# Substitutions in a minibinder against ribosomal protein bL25

The target was large ribosomal subunit protein bL25 from Pseudomonadota.

Target sequence: MKINAEVRSAQGTGASRRLRRAGKVPGVLYGGQSGAEMIELDHKETLQQLKKEVFHASILDMSLAGKAEKVLLRDYQMHPWRTEILHVDFQRVSAKEKITMRVPLHFVNEESAPSVKLGGGVVNRIESELEVSCLPGDLPEYIEVDCGELEIGQSIHLSQLNLPDGVESAHLARGGEDLGVVAIQKARGPAADDEPSGDSEDGEDAASAESESEEKGDSSEA

Starting minibinder sequence: QSREERIREMREYLERYLRRLMDYRLYMYRKYGKSEEASRKFKKMLEEEYEEDLEEFMEEFINQ

Here is the predicted structure of the unmutated complex.
């Protein structure tokens, strides 16, 4: 996957805002001998790339100032209520250096588990992603978590995951506690099965709010 | 819920949102960065961007 970036020359107060208004995305490329380098990318292109799932978990070919570099998307920041990128972070990768990435968890055999199928259990997904440490060539697109033999009250922890060769949990590697990833719980009582009352709120609250706005608009627009 | 209360609540939300993102980016930069001087400069840049983004987003929210 290719992305184009330019070296960012503008810094200081207001520089990021001016870049975004010009249709650019401010970013940082860190790692390697150069250390952190401030860059900018085209907003439309970058936004389209971010929509693709593989962009988040694959090694990218970045063109920066006419030089090709292999990079990994580390993180990005979105506007909280608009589809607009605030900032993107990339890391230079080397085939010989370990990287740390969040990889999605795929839970399989949830419905075929006897505790769910026969025992009235419900799968509770505690974690949706796993932070892994591995060489770039060993980076998986996802980690499968097999729920097929779990019983009510049982869980799978980080240490029990069946990770590919060369992949380890970054949390455990730094001495963190063995967190639960998924558990089978007893189905909730009738309160959990009650439908939300969302349909009634659509009718009454929306109408009241819209009537107040429309009264103001009606009086002024006639 | 009054308009002023919604504005105050949005500002508090944005402060938490942007601060958490800033802390994460600084953490990752320090983890992969090579010098404390570069990290200090990066932190200063992040703090400036935090202030700019908070004010810009509040203006956008208020003018919706």
């Amino acid at each position: 996957m290719k992305i184009n970036a330019e070296v960012r020359s503008a810094q200081g107060t207001g520089a990021s805002r001016r870049l975004r208004r010009a249709g650019k995305v401010p970013g940082v490329l860190y790692g390697g001998q150069s250390g952190a380098e401030m860059i900018e990318l085209d907003h439309k292109e970058t936004l389209q790339q971010l929509k693709k799932e593989v962009f988040h978990a694959s090694i990218l070919d970045m063109s920066l100032a006419g030089k090709a570099e292999k990079v990994l998307l580390r993180d990005y920041q979105m506007h909280p209520w608009r589809t607009e990128i605030l900032h993107v972070d990339f890391q230079r990768v080397s085939a010989k250096e370990k990287i740390t990435m969040r990889v999605p968890l795929h839970f399989v055999n949830e419905e075929s588990a006897p505790s769910v199928k026969l025992g009235g259990g419900v799968v509770n997904r505690i974690e949706s992603e796993l932070e892994v440490s591995c060489l770039p060539g060993d980076l998986p697109e996802y980690i499968e978590v097999d729920c097929g033999e779990l019983e009510i009250g049982q869980s799978i922890h980080l240490s029990q995951l069946n990770l590919p060769d060369g992949v380890e949990s970054a949390h455990l590697a730094r001495g963190g506690e063995d967190l639960g990833v998924v558990a089978i719980q007893k189905a909730r009582g009738p309160a959990a099965d009650d439908e939300p009352s969302g349909d009634s709120e659509d009718g009454e609250d929306a109408a009241s709010a819209e009537s107040e706005s429309e009264e103001k608009g009606d009086s002024s627009e006639a | 819920q009054s308009r002023e209360e919604r504005i105050r609540e949005m500002r508090e939300y944005l402060e938490r949102y942007l601060r958490r993102l800033m802390d994460y980016r600084l953490y990752m930069y320090r983890k992969y960065g090579k010098s404390e001087e570069a990290s200090r400069k990066f932190k200063k840049m992040l703090e400036e961007e935090y202030e700019e983004d908070l004010e810009e987003f509040m203006e956008e929210f208020i003018n919706q």

All structures and outcomes below were predicted by modelling, and none was checked by experiment.

## Round 1: Q64S

Q64S changed the binder's last residue, which only grazed target W81. The calculation was indifferent to the substitution, and the starting design remained the parent sequence. S64 had no stable contact, and binder K34 lost its hydrogen bond to the backbone of target G32. The terminal side chain probably contributed little.

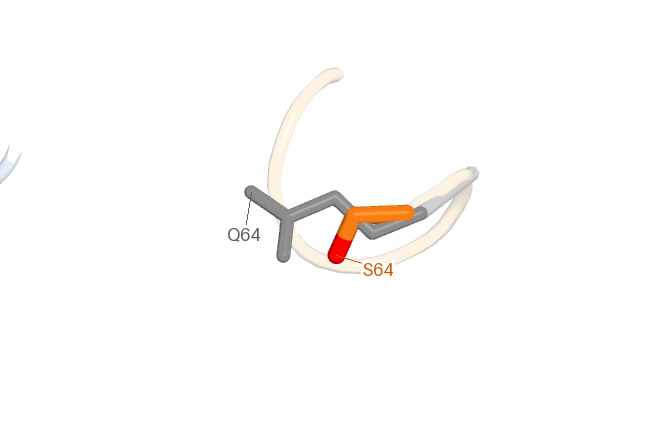
Q64S, with the old binder overlaid on the new pose, the old side chain in gray and the new in orange; target residues, blue in other close-ups, are too distant to appear. These views use one predicted model apiece and draw its polar contacts as dashes; the text goes by what most predictions agree on, which may be fewer bonds.

## Round 2: K34G

K34G removed the side chain of a lysine in the loop between the binder's helices, a residue that hydrogen-bonded to the backbone of target G32. The substitution was strongly favored by the calculation, and the variant became the parent sequence.

G34 itself made no lasting contact, but binder Y32 gained a backbone-to-backbone hydrogen bond with target G31, and binder M28 settled against target R74. Binder R25 and Y29 lost their packing with target Q77 and Y30, respectively, and binder E56 lost its salt bridge to target R20. Glycine can adopt backbone angles that strain other residues, which may have let the end of helix 1 fit the target better.

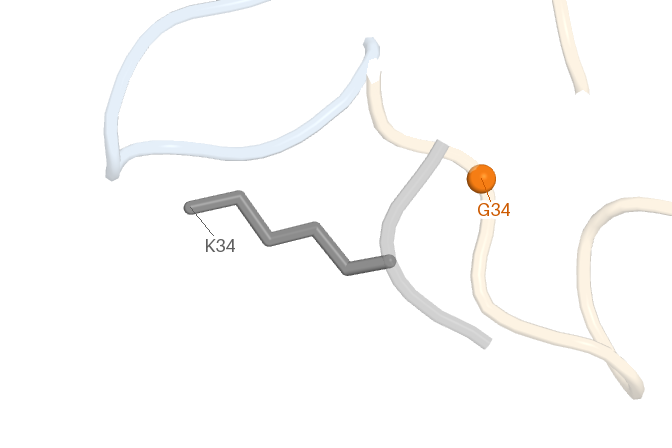
K34G, with the old binder overlaid on the new pose and no target residue near enough to draw.

## Round 3: E48D

E48D shortened an acidic side chain in binder helix 2 that lightly brushed target T13. It was disfavored by the calculation and dropped. D48 made no consistent contact. With so little contact to lose, the cost may instead have reflected aspartate's lower tendency to form helices.

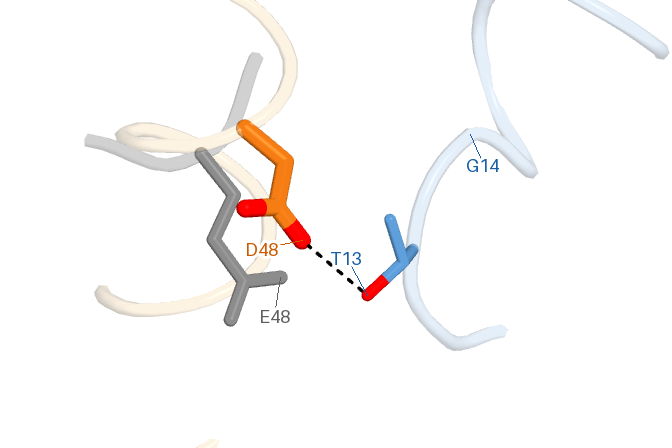
E48D beside target T13 and G14.

## Round 4: E60Y

E60Y replaced a helix 2 glutamate that formed a hydrogen bond with target H79 and a salt bridge with target R82. The calculation disfavored the tyrosine, so E60 stayed. Y60 lay against target W81 and R82, but this packing apparently did not make up for the lost charge pair and hydrogen bond.

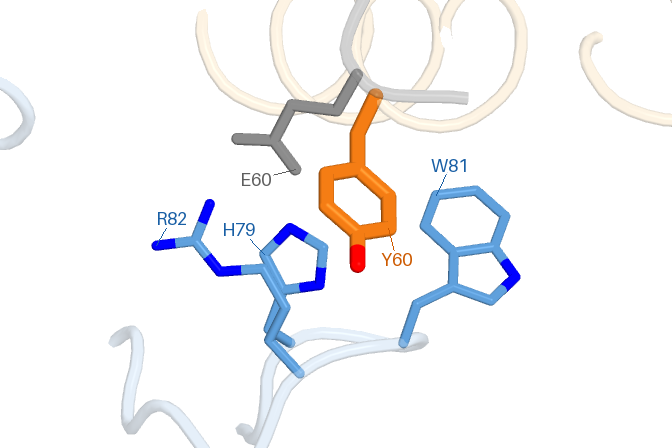
E60Y with target H79, W81 and R82.

## Round 5: F61Y

F61Y added a hydroxyl to a ring near the end of binder helix 2 that rested on target W81. The variant was neither favored nor disfavored, and the parent sequence was retained. Y61 rested on the same tryptophan, suggesting that the hydroxyl was accommodated without adding anything useful.

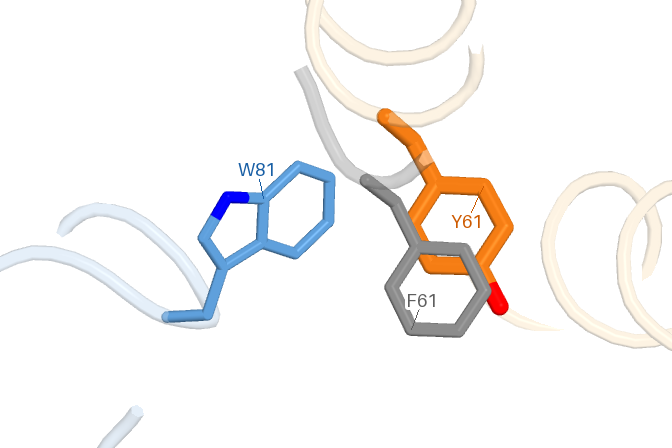
F61Y next to target W81.

## Round 6: E52L

In binder helix 2, E52L replaced a glutamate that contacted target T13 and hydrogen-bonded to the backbone of target G14. Leucine was strongly disfavored and was not kept. The variant could not be placed reliably on the target, leaving its contacts unknown. A leucine side chain cannot accept a hydrogen bond, so an important polar anchor may have been removed.

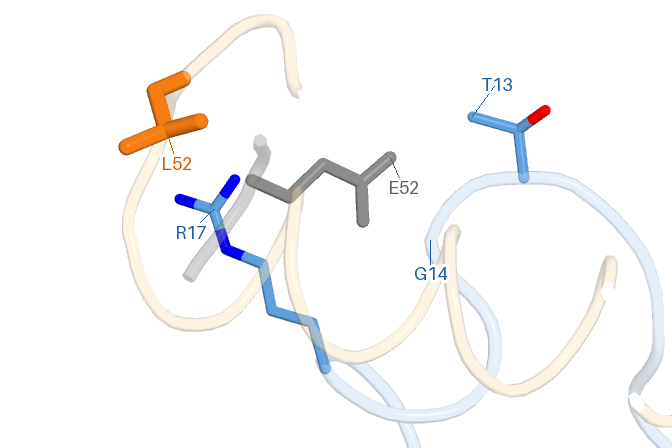
E52L, with the variant superimposed on the earlier design's pose near target T13, G14 and R17.

## Round 7: F57L

F57L put a smaller hydrophobic residue at a helix 2 position that touched target H79, P80, W81 and L86. The calculation disfavored it, and phenylalanine was retained. L57 still met target H79, P80 and W81 but no longer reached L86, and the backbone hydrogen bond between binder Y32 and target G31 disappeared. The aromatic ring probably filled this patch more completely.

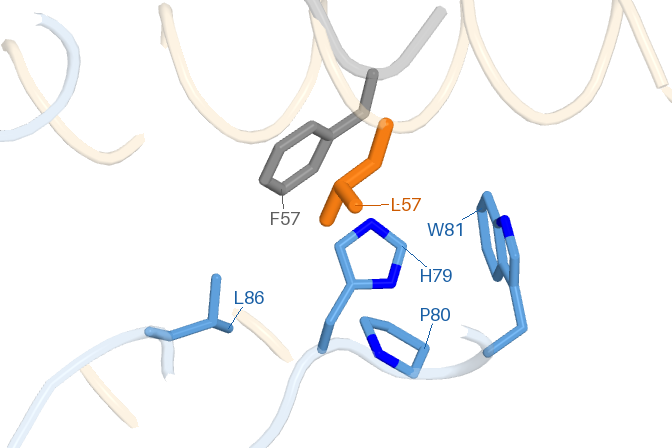
F57L among target H79, P80, W81 and L86.

## Round 8: Y32Q

Y32Q replaced a tyrosine at the end of binder helix 1 that lay against target Y30 and Q91 and shared a backbone hydrogen bond with target G31. This variant was heavily disfavored by the calculation and set aside. Q32 touched target Y30 and G31, but the hydrogen bond and the Q91 contact were gone, as was the packing of binder M28 against target R74. The broad, rigid ring likely helped seat this end of the helix.

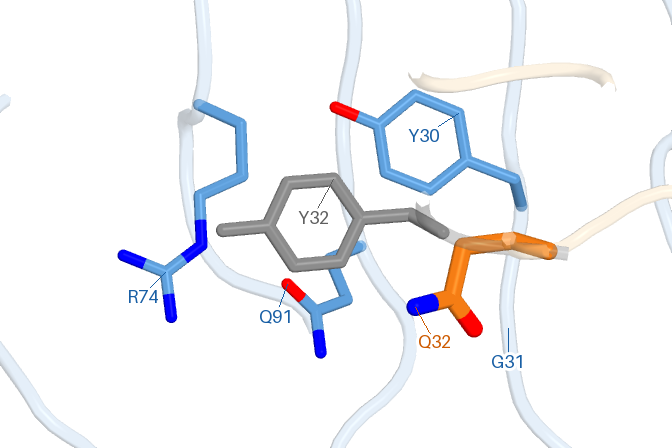
Y32Q with target Y30, G31, R74 and Q91.

## Round 9: Y17V

Y17V exchanged a helix 1 tyrosine that hydrogen-bonded to the backbone of target M78 and leaned on target P80. Valine was disfavored, leaving the parent sequence unchanged. V17 held no stable contact, presumably because it was too short to reach the proline and had no hydroxyl to offer the backbone.

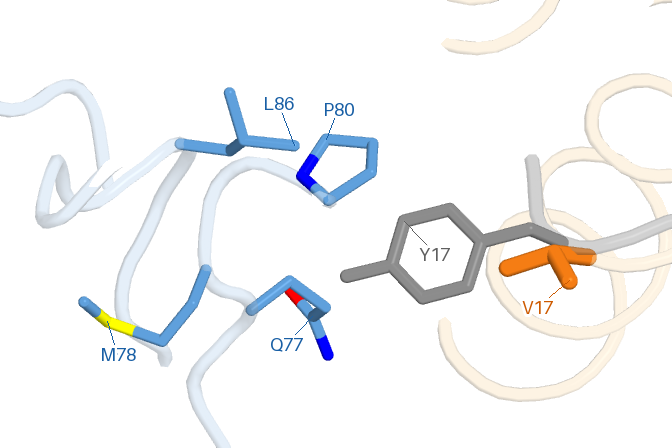
Y17V with target Q77, M78, P80 and L86.

## Round 10: E49D

E49D trimmed a helix 2 glutamate that both hydrogen-bonded to and packed against target S16. The calculation showed no clear preference, and E49 was kept. D49 preserved the hydrogen bond without the packing, which suggested that either acid could serve here.

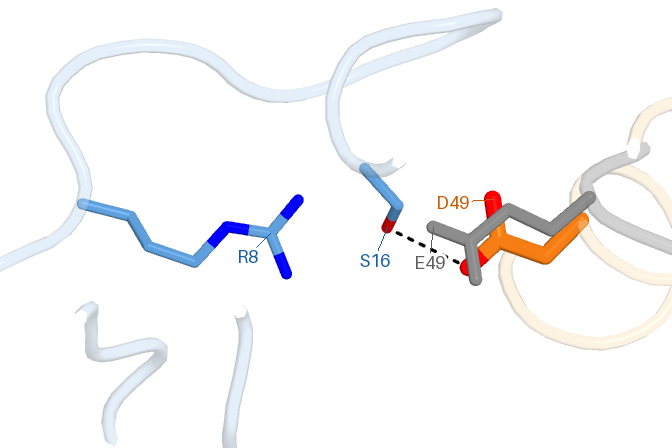
E49D near target R8 and S16.

## Round 11: F61W

F61W enlarged the binder ring that sat against target W81. The substitution was disfavored by the calculation and discarded. W61 still contacted W81, while binder M28 lost its distant contact with target R74. The bulkier ring may have shifted the binder, although the local contacts did not explain the result.

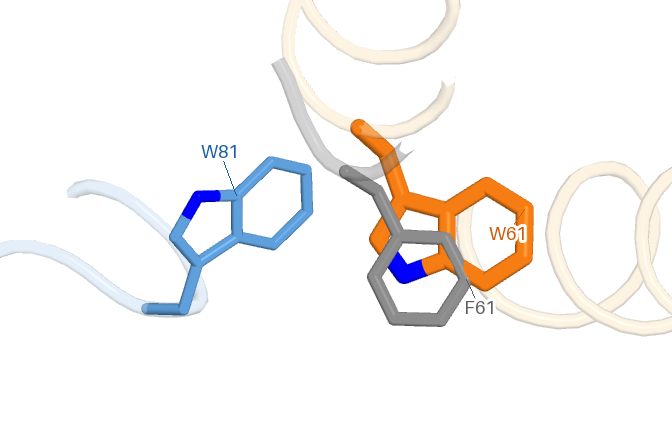
F61W beside target W81.

## Round 12: F42Y

F42Y added a hydroxyl to a helix 2 phenylalanine that touched target V28 and M38. The calculation favored it, and it joined K34G in the parent sequence.

Y42 kept only the M38 contact. Target Q77 gained a backbone hydrogen bond from binder L21 and packing from binder R25. Meanwhile, R25 lost its salt bridge to target D89, and binder E49 stopped packing against target S16. A small repositioning of the binder may have helped, but these mixed changes gave no clear explanation.

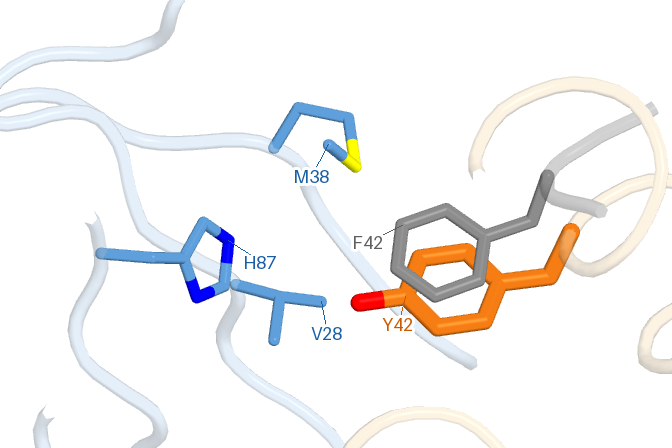
F42Y with target V28, M38 and H87.

## Round 13: Y29R

Y29R introduced a positive charge in binder helix 1, where tyrosine had covered target V28 and A36. The calculation strongly disfavored arginine, and Y29 was retained. No dependable arrangement of the complex emerged, so new contacts could not be assigned. A flexible, charged side chain was probably a poor match for these small nonpolar residues.

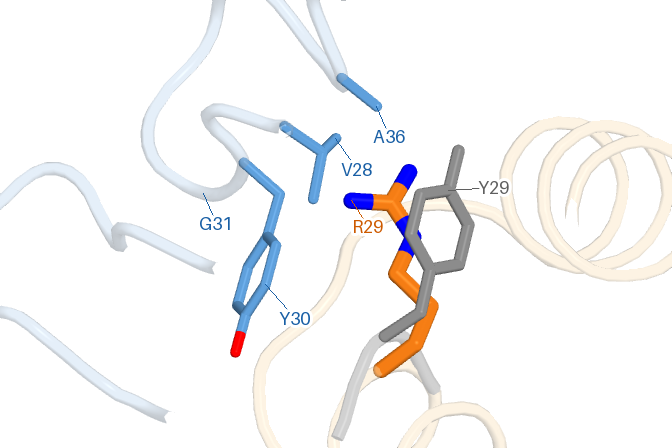
Y29R with target V28, Y30, G31 and A36.

## Round 14: M28L

M28L placed a branched side chain in binder helix 1, where methionine had rested against target R74. It was favored by the calculation and carried into the parent sequence. L28 contacted target Y30, D75 and D89, while binder E49 lost a salt bridge to target R8. The more compact, less flexible leucine may have fitted more snugly against the target's strands.

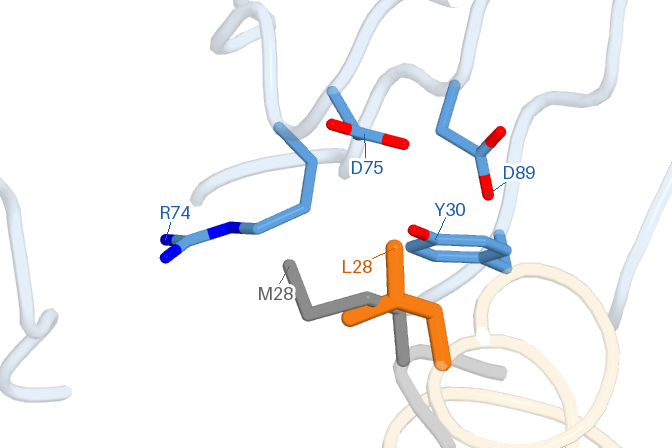
M28L among target Y30, R74, D75 and D89.

## Round 15: F61Q

F61Q swapped the binder phenylalanine lying on target W81 for a polar amide. The outcome was essentially neutral, and the substitution was not adopted. Q61 still met W81, which gained a contact with binder F57 and lost one with binder M10. Taken with F61Y and F61W, this suggested that position 61 needed no aromatic ring but had limited room for bulk.

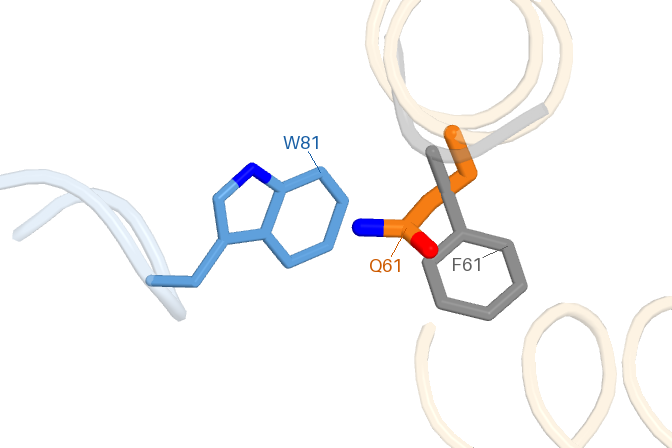
F61Q next to target W81.

## M28L/K34G/F42Y

The best design of the series carried M28L/K34G/F42Y. It was strongly favored by the calculation over the starting design, and its interface was predicted with confidence.

Final sequence: QSREERIREMREYLERYLRRLMDYRLYLYRKYGGSEEASRKYKKMLEEEYEEDLEEFMEEFINQ

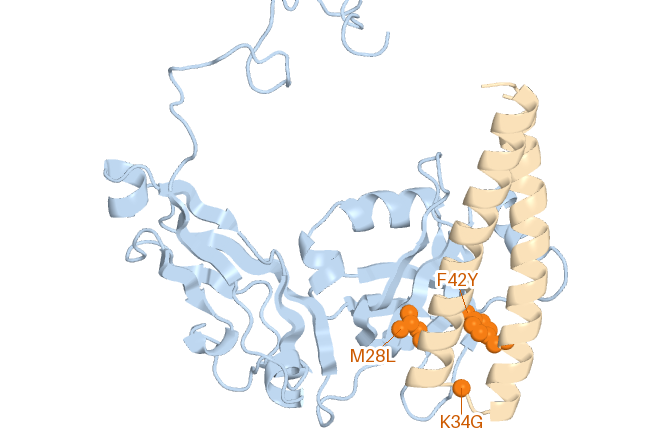
The final complex, with the target in pale blue, the binder in pale orange and the M28L/K34G/F42Y positions as orange spheres.

## What the predictions favored against bL25

Along binder helix 1, the predictions favored aromatic and nonpolar side chains: Y17 reaching target M78 and P80, leucine over methionine at 28, Y29 covering target V28 and A36, and Y32 against target Y30 and Q91. Glycine at loop position 34 gave the largest gain, probably through backbone freedom.

In binder helix 2, they favored tyrosine at 42 beside target M38 and phenylalanine at 57 against target H79, P80 and L86. Glutamate was preferred at 52, for the backbone of target G14, and at 60, for target H79 and R82. Binder D53 and E56 paired with target R20 and R17 in the final model, but neither was varied. Binder positions 49, 61 and 64 tolerated some change.

The predictions weighed most heavily against replacing binder Y29 or Y32 with a flexible charged or polar residue, or E52 with a nonpolar one. They also disfavored smaller side chains at 17 and 57, aspartate at 48, tyrosine at 60 and tryptophan at 61.